User: How does this 77-residue minibinder sit on its target, the zinc-binding domain of a primase-helicase?

Target: MKPMMGSNGLLECHKCGSLDVYACVKGSAWIIECNDCGKKGGEYLRLCTAVRSWNTRGGQLYTVEDYKHDALERKHGL

Starting design: SNDDDPAGLSAAAFAEADNVAPDFQKVSDEVRRLKKAGKIDEAKKLIRRFVKKANRRLRKAGVDMARIKFKSFKDAL

In silico complex, binder last:
């Protein structure tokens, strides 16, 4: 079963499953954090790298496009 | 077209977010200077202004997953 993705484009926390996940800055680096359990991703100079790292599970990158198709099919019965 | 879209953001949107991080560092340095000068209220006002402005920049660019928080400056305070 693929992980859930929040409306902000970040996957659910792989530790607790929360969708309350966000990117924050520490020094000059970006870090993805779970607001519920405090799980943190790696520190990256670029936001896109931080998001890619967070949205990669089991070697597979999940993108918002992967979820647009599924949501559209559900709403329209396609 | 968008070359890098892991969260539905354009390259330009990611670039805007990347500009915020150096600005965060510059503001952190100024906050530290104001604290050393005993100007704690001015330091806090600078943080609040930057946080509001940075988050507005991110939302305008469509960077909805990013949050700059007042607590991100706690080491400088």
């Amino acid at each position: 079963m693929k992980p859930m993705m929040g409306s902000n484009g970040l996957l659910e926390c792989h530790k607790c499953g929360s969708l309350d996940v966000y990117a924050c800055v520490k020094g000059s680096a970006w870090i993805i954090e779970c607001n519920d359990c405090g799980k943190k991703g790696g520190e990256y100079l670029r936001l896109c790298t931080a998001v890619r790292s967070w949205n990669t599970r089991g070697g597979q990158l999940y993108t918002v496009e992967d979820y647009k198709h599924d949501a559209l099919e559900r709403k329209h019965g396609l | 077209s968008n070359d890098d879209d892991p969260a539905g953001l354009s390259a330009a949107a990611f670039a805007e977010a990347d500009n915020v991080a150096p600005d965060f560092q510059k503001v952190s340095d100024e906050v530290r200077r104001l604290k050393k000068a005993g100007k704690i209220d001015e330091a806090k006002k600078l943080i609040r202004r930057f946080v509001k402005k940075a988050n507005r920049r991110l939302r305008k660019a469509g960077v909805d997953m990013a949050r700059i928080k007042f607590k991100s400056f706690k080491d400088a305070l």

Expert: The binder's M65–K69 loop follows a target strand, making backbone hydrogen bonds to A23 and touching Y22, V25 and nearby W30. Its first helix meets target V25, S28 and R46–C48, while its P6 rests against target V51 and R52. All structures and outcomes here are computed predictions, with no lab measurement. Each round modifies the parent, the best design so far.

User: Binder A66 touches target W30, K69 hydrogen-bonds to target Y22, and K71 has no steady partner. What would you expect A66L/K69G/K71R to do to binding?

Expert: Probably weaken it greatly. No reliable complex emerges. Leucine may crowd the site, or glycine may loosen the loop.

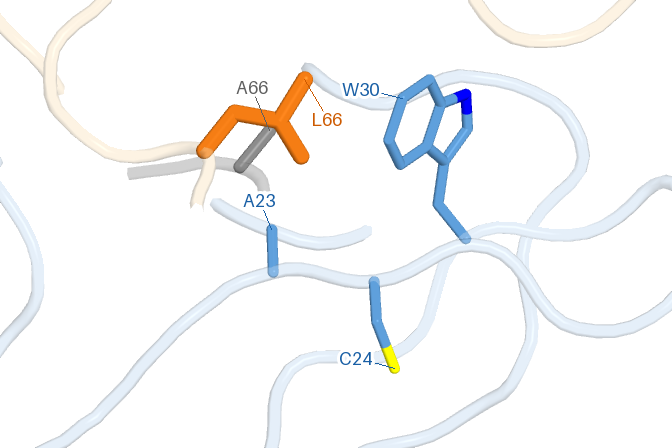
A66L beside target A23, C24 and W30, with the old side chain gray, the new orange and the target blue. Each close-up shows one of several predicted models, with close polar atoms joined by dashes; some don't hold up in repeat predictions, and the text doesn't count them.

User: Binder A7 touches target G9, while D18 and R67 form salt bridges with target R46 and D20. Will the target be bound less tightly after A7I/D18N/R67I?

Expert: Yes, far less tightly in the prediction, with no convincing placement. Removing both bridging charges could contribute, but no substitution is isolated.

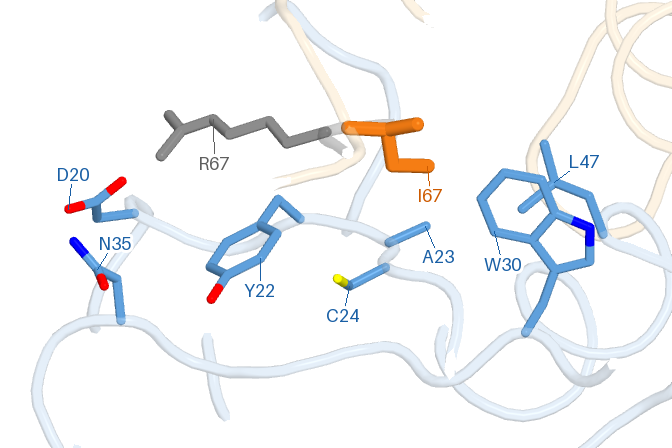
R67I overlaid on the parent's pose, near target D20, Y22 and A23.

User: Binder D4 and D64 graze target R52 and N8, and A66 meets target W30. Is binding impaired by D4Y/D64Y/A66I?

Expert: Yes, predicted binding is severely impaired. Neither tyrosine finds a steady partner. I66 touches target A23, whose backbone now bonds to binder K69 and releases M65. Added bulk may shift the loop along the strand.

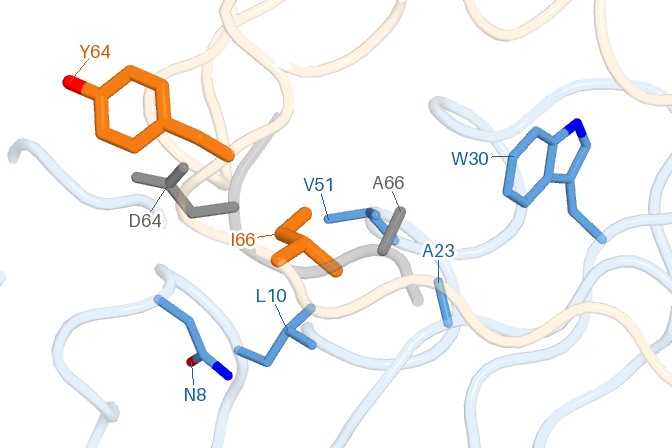
A66I/D64Y near target N8, L10, A23 and W30.

User: Binder D4 skims target R52, and D18 pairs with target R46. D4W/D18S would impair recognition: true?

Expert: True, predicted recognition falls sharply, leaving the pose uncertain. Serine may be too short to replace aspartate, and it lacks the charge.

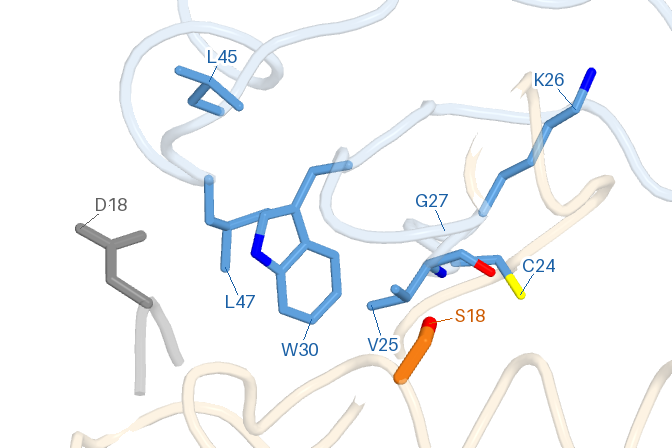
D18S overlaid on the parent's pose, near target W30, L45 and L47.

User: Binder Q25 brushes target G27 and S28, while R67 engages target D20, Y22 and A23. Would Q25K/R67K be worth keeping for binding?

Expert: No, modelled binding declines steeply. Without a dependable structure, contacts cannot show which lysine is responsible.

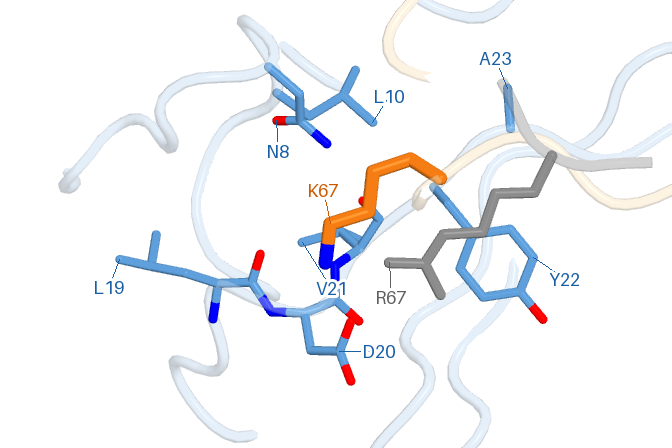
R67K overlaid on the parent's pose, near target D20, Y22 and A23.

User: Binder F24, in the first helix, touches target V25, and S72, in the third, grazes target C24 and V25. What should F24H/S72D do to binding?

Expert: Probably strengthen it, so this becomes the parent. H24 keeps target V25, adds K26 and hydrogen-bonds to the G27 backbone. D72 rests against target V25, and binder K71 gains a salt bridge to target E33. A polar ring may suit this target loop, though either substitution could supply the gain.

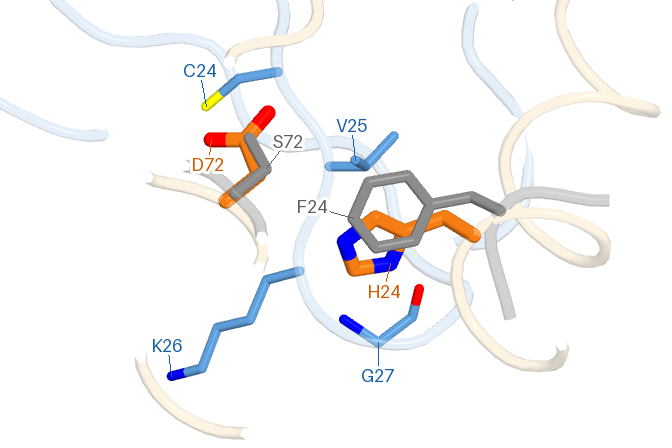
F24H/S72D beside target C24, V25, K26 and G27.

User: Binder D3 has no steady partner, F14 touches target L47 and C48, and H24 meets target V25–G27. Will binding be looser after D3E/F14Y/H24Y?

Expert: No, it is predicted to be about equally tight, and the parent stays. Both tyrosines preserve the packing, perhaps offsetting the lost hydrogen bond to target G27 and E3's approach to the like-charged target E65.

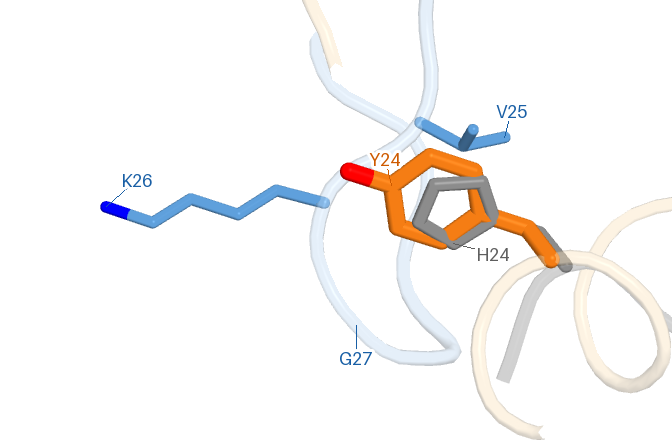
H24Y beside target V25, K26 and G27.

User: Binder D3 is unengaged, and R67 bridges to target D20 while lying against Y22. Is binding impaired by D3Y/R67F?

Expert: No, predicted binding is preserved, leaving the parent unchanged. Y3 stays free. F67 loses the salt bridge but retains target Y22 and the backbone bond to A23, suggesting the charge is dispensable here.

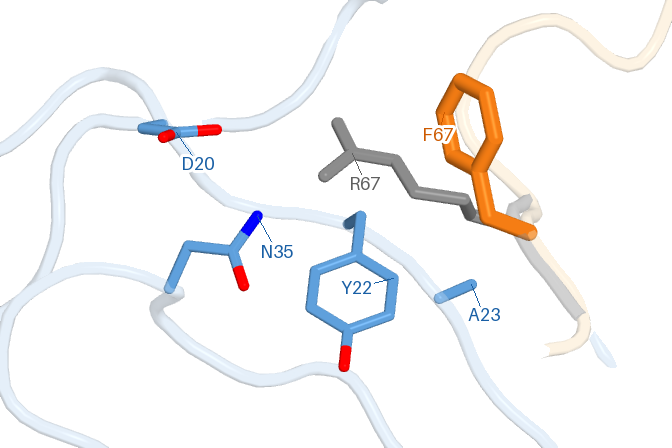
R67F near target D20, Y22, A23 and N35.

User: Binder N2 has no steady contact, D4 skims target R52, and A17 touches target L47. N2V/D4W/A17V would impair recognition: true?

Expert: Not true; computed recognition stays steady, and the parent remains. V2 is free, and W4 and V17 only graze the old partners. Binder F14 gains target V51, perhaps offsetting contacts lost by binder D18 and R67. Tolerance of D4W casts suspicion on D18S earlier, although the parent differs.

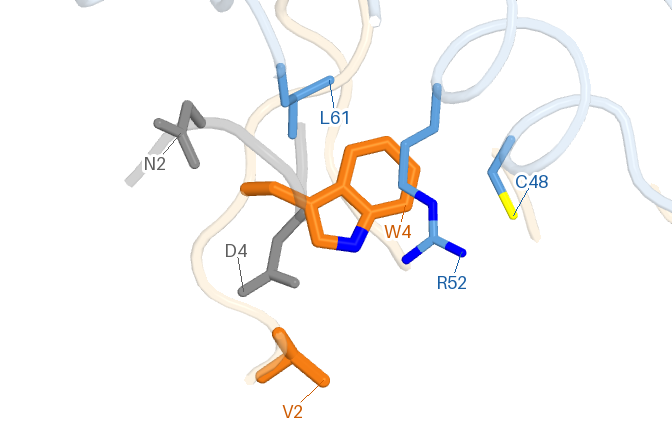
D4W/N2V near target C48, R52 and L61, with the old binder overlaid on the new pose.

User: Binder D3, in the opening loop, holds nothing steadily. Would D3E alone be worth keeping?

Expert: Not especially; predicted binding barely changes, so it is dropped. E3 also lacks a partner and carries the same charge.

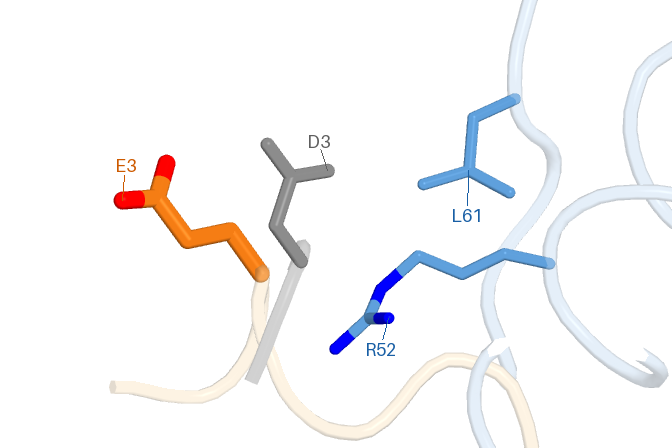
D3E with target R52 and L61.

User: Binder D3 and the helical E16 lack steady contacts, and D4 brushes target R52. What would you expect from D3S/D4S/E16R?

Expert: Probably stronger binding, and all three carry forward. None of the new residues touches the target steadily, and binder P6 loses a backbone bond to target V64, so contacts do not explain the gain. Reduced negative charge might.

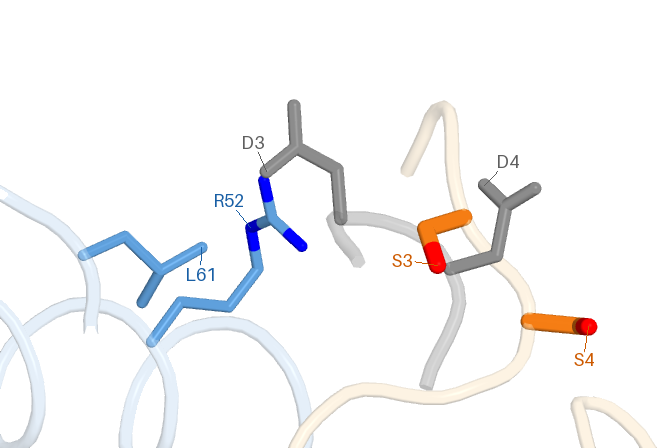
D3S/D4S with target R52 and L61.

User: Binder P22, within the first helix, just reaches target S28. Will the target be held less tightly after P22L?

Expert: No, more tightly by prediction, making this the parent. L22 still only grazes target S28, while binder D18 gains a hydrogen bond to target W30 and some neighboring packing disappears. Proline disrupts helical hydrogen bonding, so replacing it may let the helix settle better.

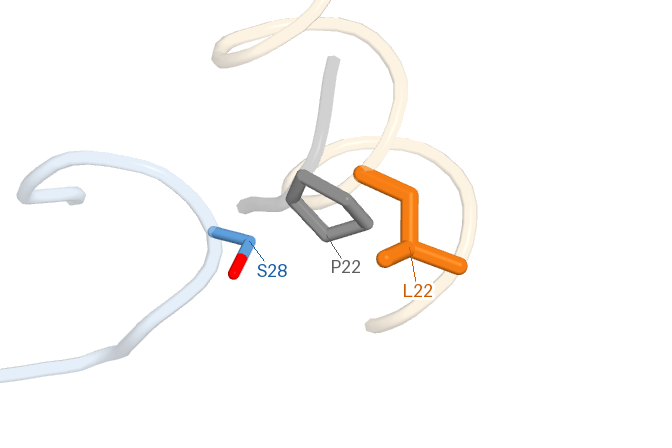
P22L beside target S28.

User: In this parent, binder P6 touches target V51, R52, L61 and T63 and again bonds to the V64 backbone. Binder R67 bridges to target D20. Does P6G/R67K impair binding?

Expert: No, modelled binding is preserved, and the parent stands. The proline packing and salt bridge go, but both positions keep their backbone bonds, and K67 touches target Y22, which may suffice. Q25K becomes the likelier cause of the earlier Q25K/R67K loss, albeit on another parent.

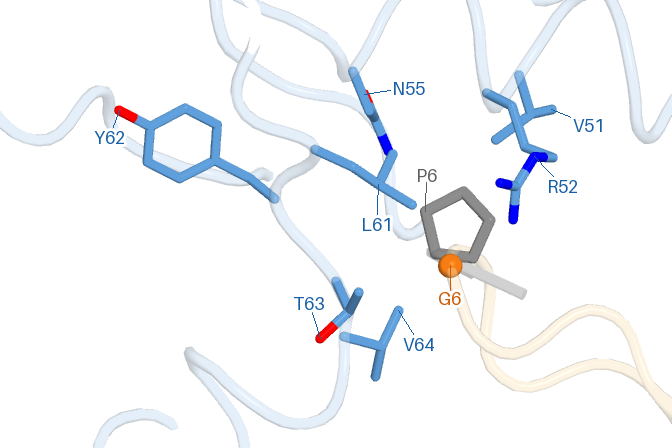
P6G near target V51, R52, L61, T63 and V64.

User: Binder A17 grazes target W30 and L47, R67 engages target D20, Y22 and A23, and K69 touches target Y22. A17L/R67G/K69R would impair recognition: true?

Expert: True, predicted recognition is badly impaired, with no trustworthy pose. Glycine may remove packing and make the loop too flexible, though the other substitutions could contribute.

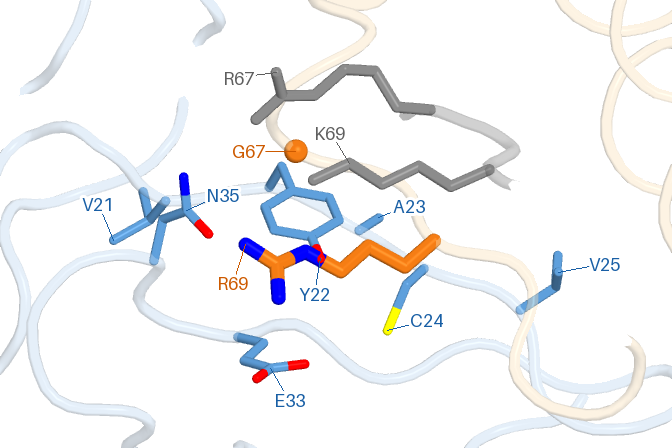
R67G/K69R overlaid on the parent's pose, near target Y22, A23 and E33.

User: Binder S4 skims target R52 and T63, A21 touches target S28 and W30, and R67 pairs with target D20. Is S4Q/A21Q/R67V worth adopting?

Expert: No, expected binding declines. Q4 makes a backbone hydrogen bond with target R52, and V67 keeps target Y22 and A23 but loses D20. Q21 bonds to the backbone of target G27 and S28, while binder H24 and Q25 lose G27. The longer side chain may displace its neighbors.

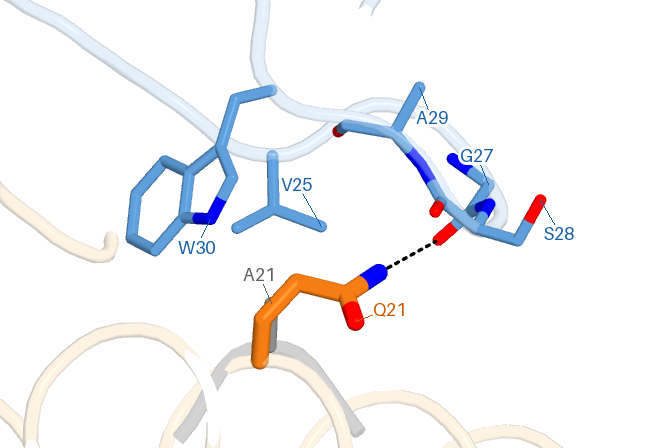
A21Q near target V25, G27, S28 and W30.

User: Binder Q25 now lies against target G27 and S28, hydrogen-bonding to the latter's backbone. What should Q25N do to binding?

Expert: Probably nothing, so Q25 stays. The shorter N25 keeps both contacts without the hydrogen bond, suggesting that bond adds little.

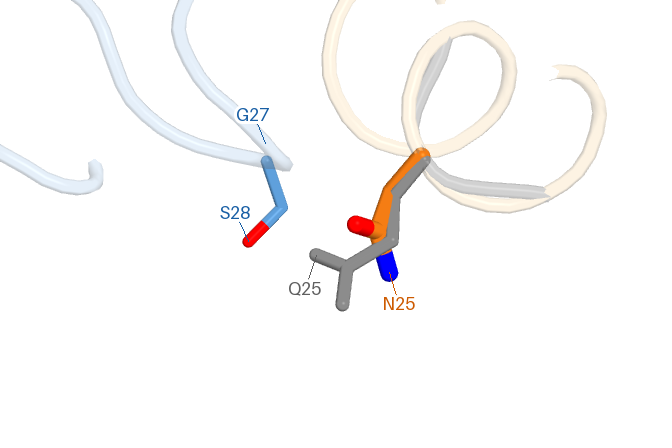
Q25N beside target G27 and S28.

User: Binder A66 sits against target W30. Will the target be bound less tightly after A66Y?

Expert: Yes, less tightly in the prediction. Y66 reaches target A23, V25 and W30, but binder A21 loses target S28, and H24 loses target V25 and its bond to G27. The large ring probably nudges the helix away from that loop.

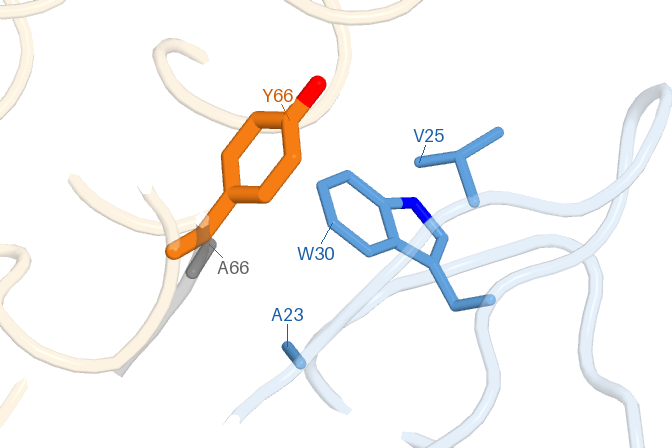
A66Y near target A23, V25 and W30.

User: Binder I68, in the loop, touches target V25. Is binding impaired by I68V?

Expert: No, computed binding is preserved, and the parent is retained. V68 still meets target V25, and binder H24 regains target K26. A smaller branched side chain seems sufficient.

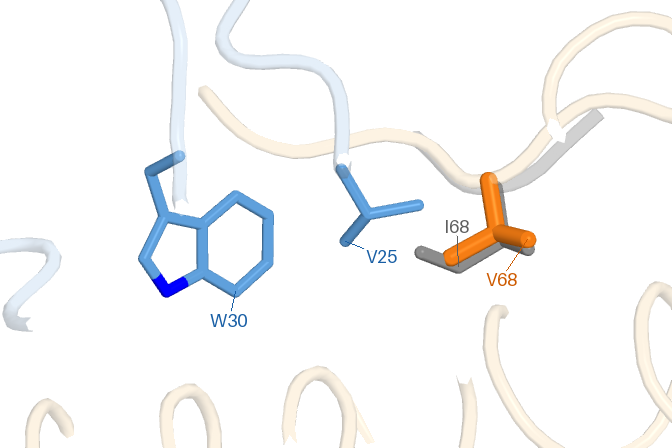
I68V near target V25 and W30.

User: Which design comes out best?

Expert: The one carrying D3S/D4S/E16R/P22L/F24H/S72D, which is predicted to bind far better than the start, with a confidently modelled interface.

Final design: SNSSDPAGLSAAAFARADNVALDHQKVSDEVRRLKKAGKIDEAKKLIRRFVKKANRRLRKAGVDMARIKFKDFKDAL

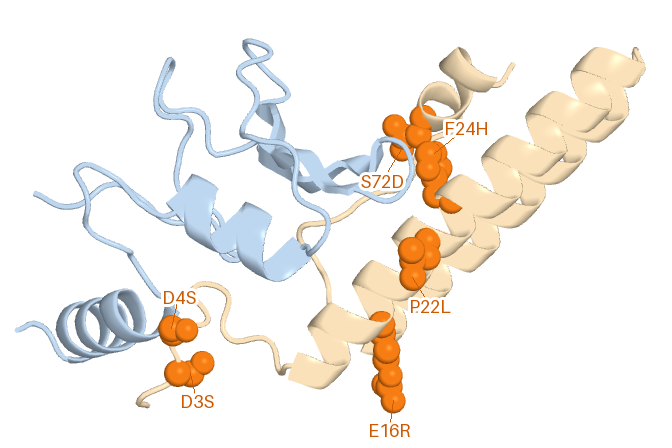
The final complex, with the target pale blue, the binder pale orange and side chains changed from the start as orange spheres.

User: What does this target want from a binder?

Expert: The predictions favor a loop paired with target A23 through the backbones of binder M65 and R67. Position 66 does best as alanine beside target W30, and 68 accepts isoleucine or valine against target V25. Position 67 seems to need packing on target Y22 more than charge: arginine, lysine and phenylalanine can serve, whereas glycine, valine and isoleucine appear only in losing combinations.

On the binder's first helix, they favor an aromatic residue at 14 against target L47 and C48, aspartate at 18 near target W30 and R46, a small residue at 21, and leucine over proline at 22. A ring at 24 and an amide at 25 suit the target loop around G27. H24 with D72 helps as a pair, as does the less acidic set at binder positions 3, 4 and 16.

The predictions argue against bulk at 66 and, less certainly, bulk at 21, lysine at 25 or replacing D18. Above all, they disfavor new contacts that cost the binder its existing hold on the target's strand and adjoining loop.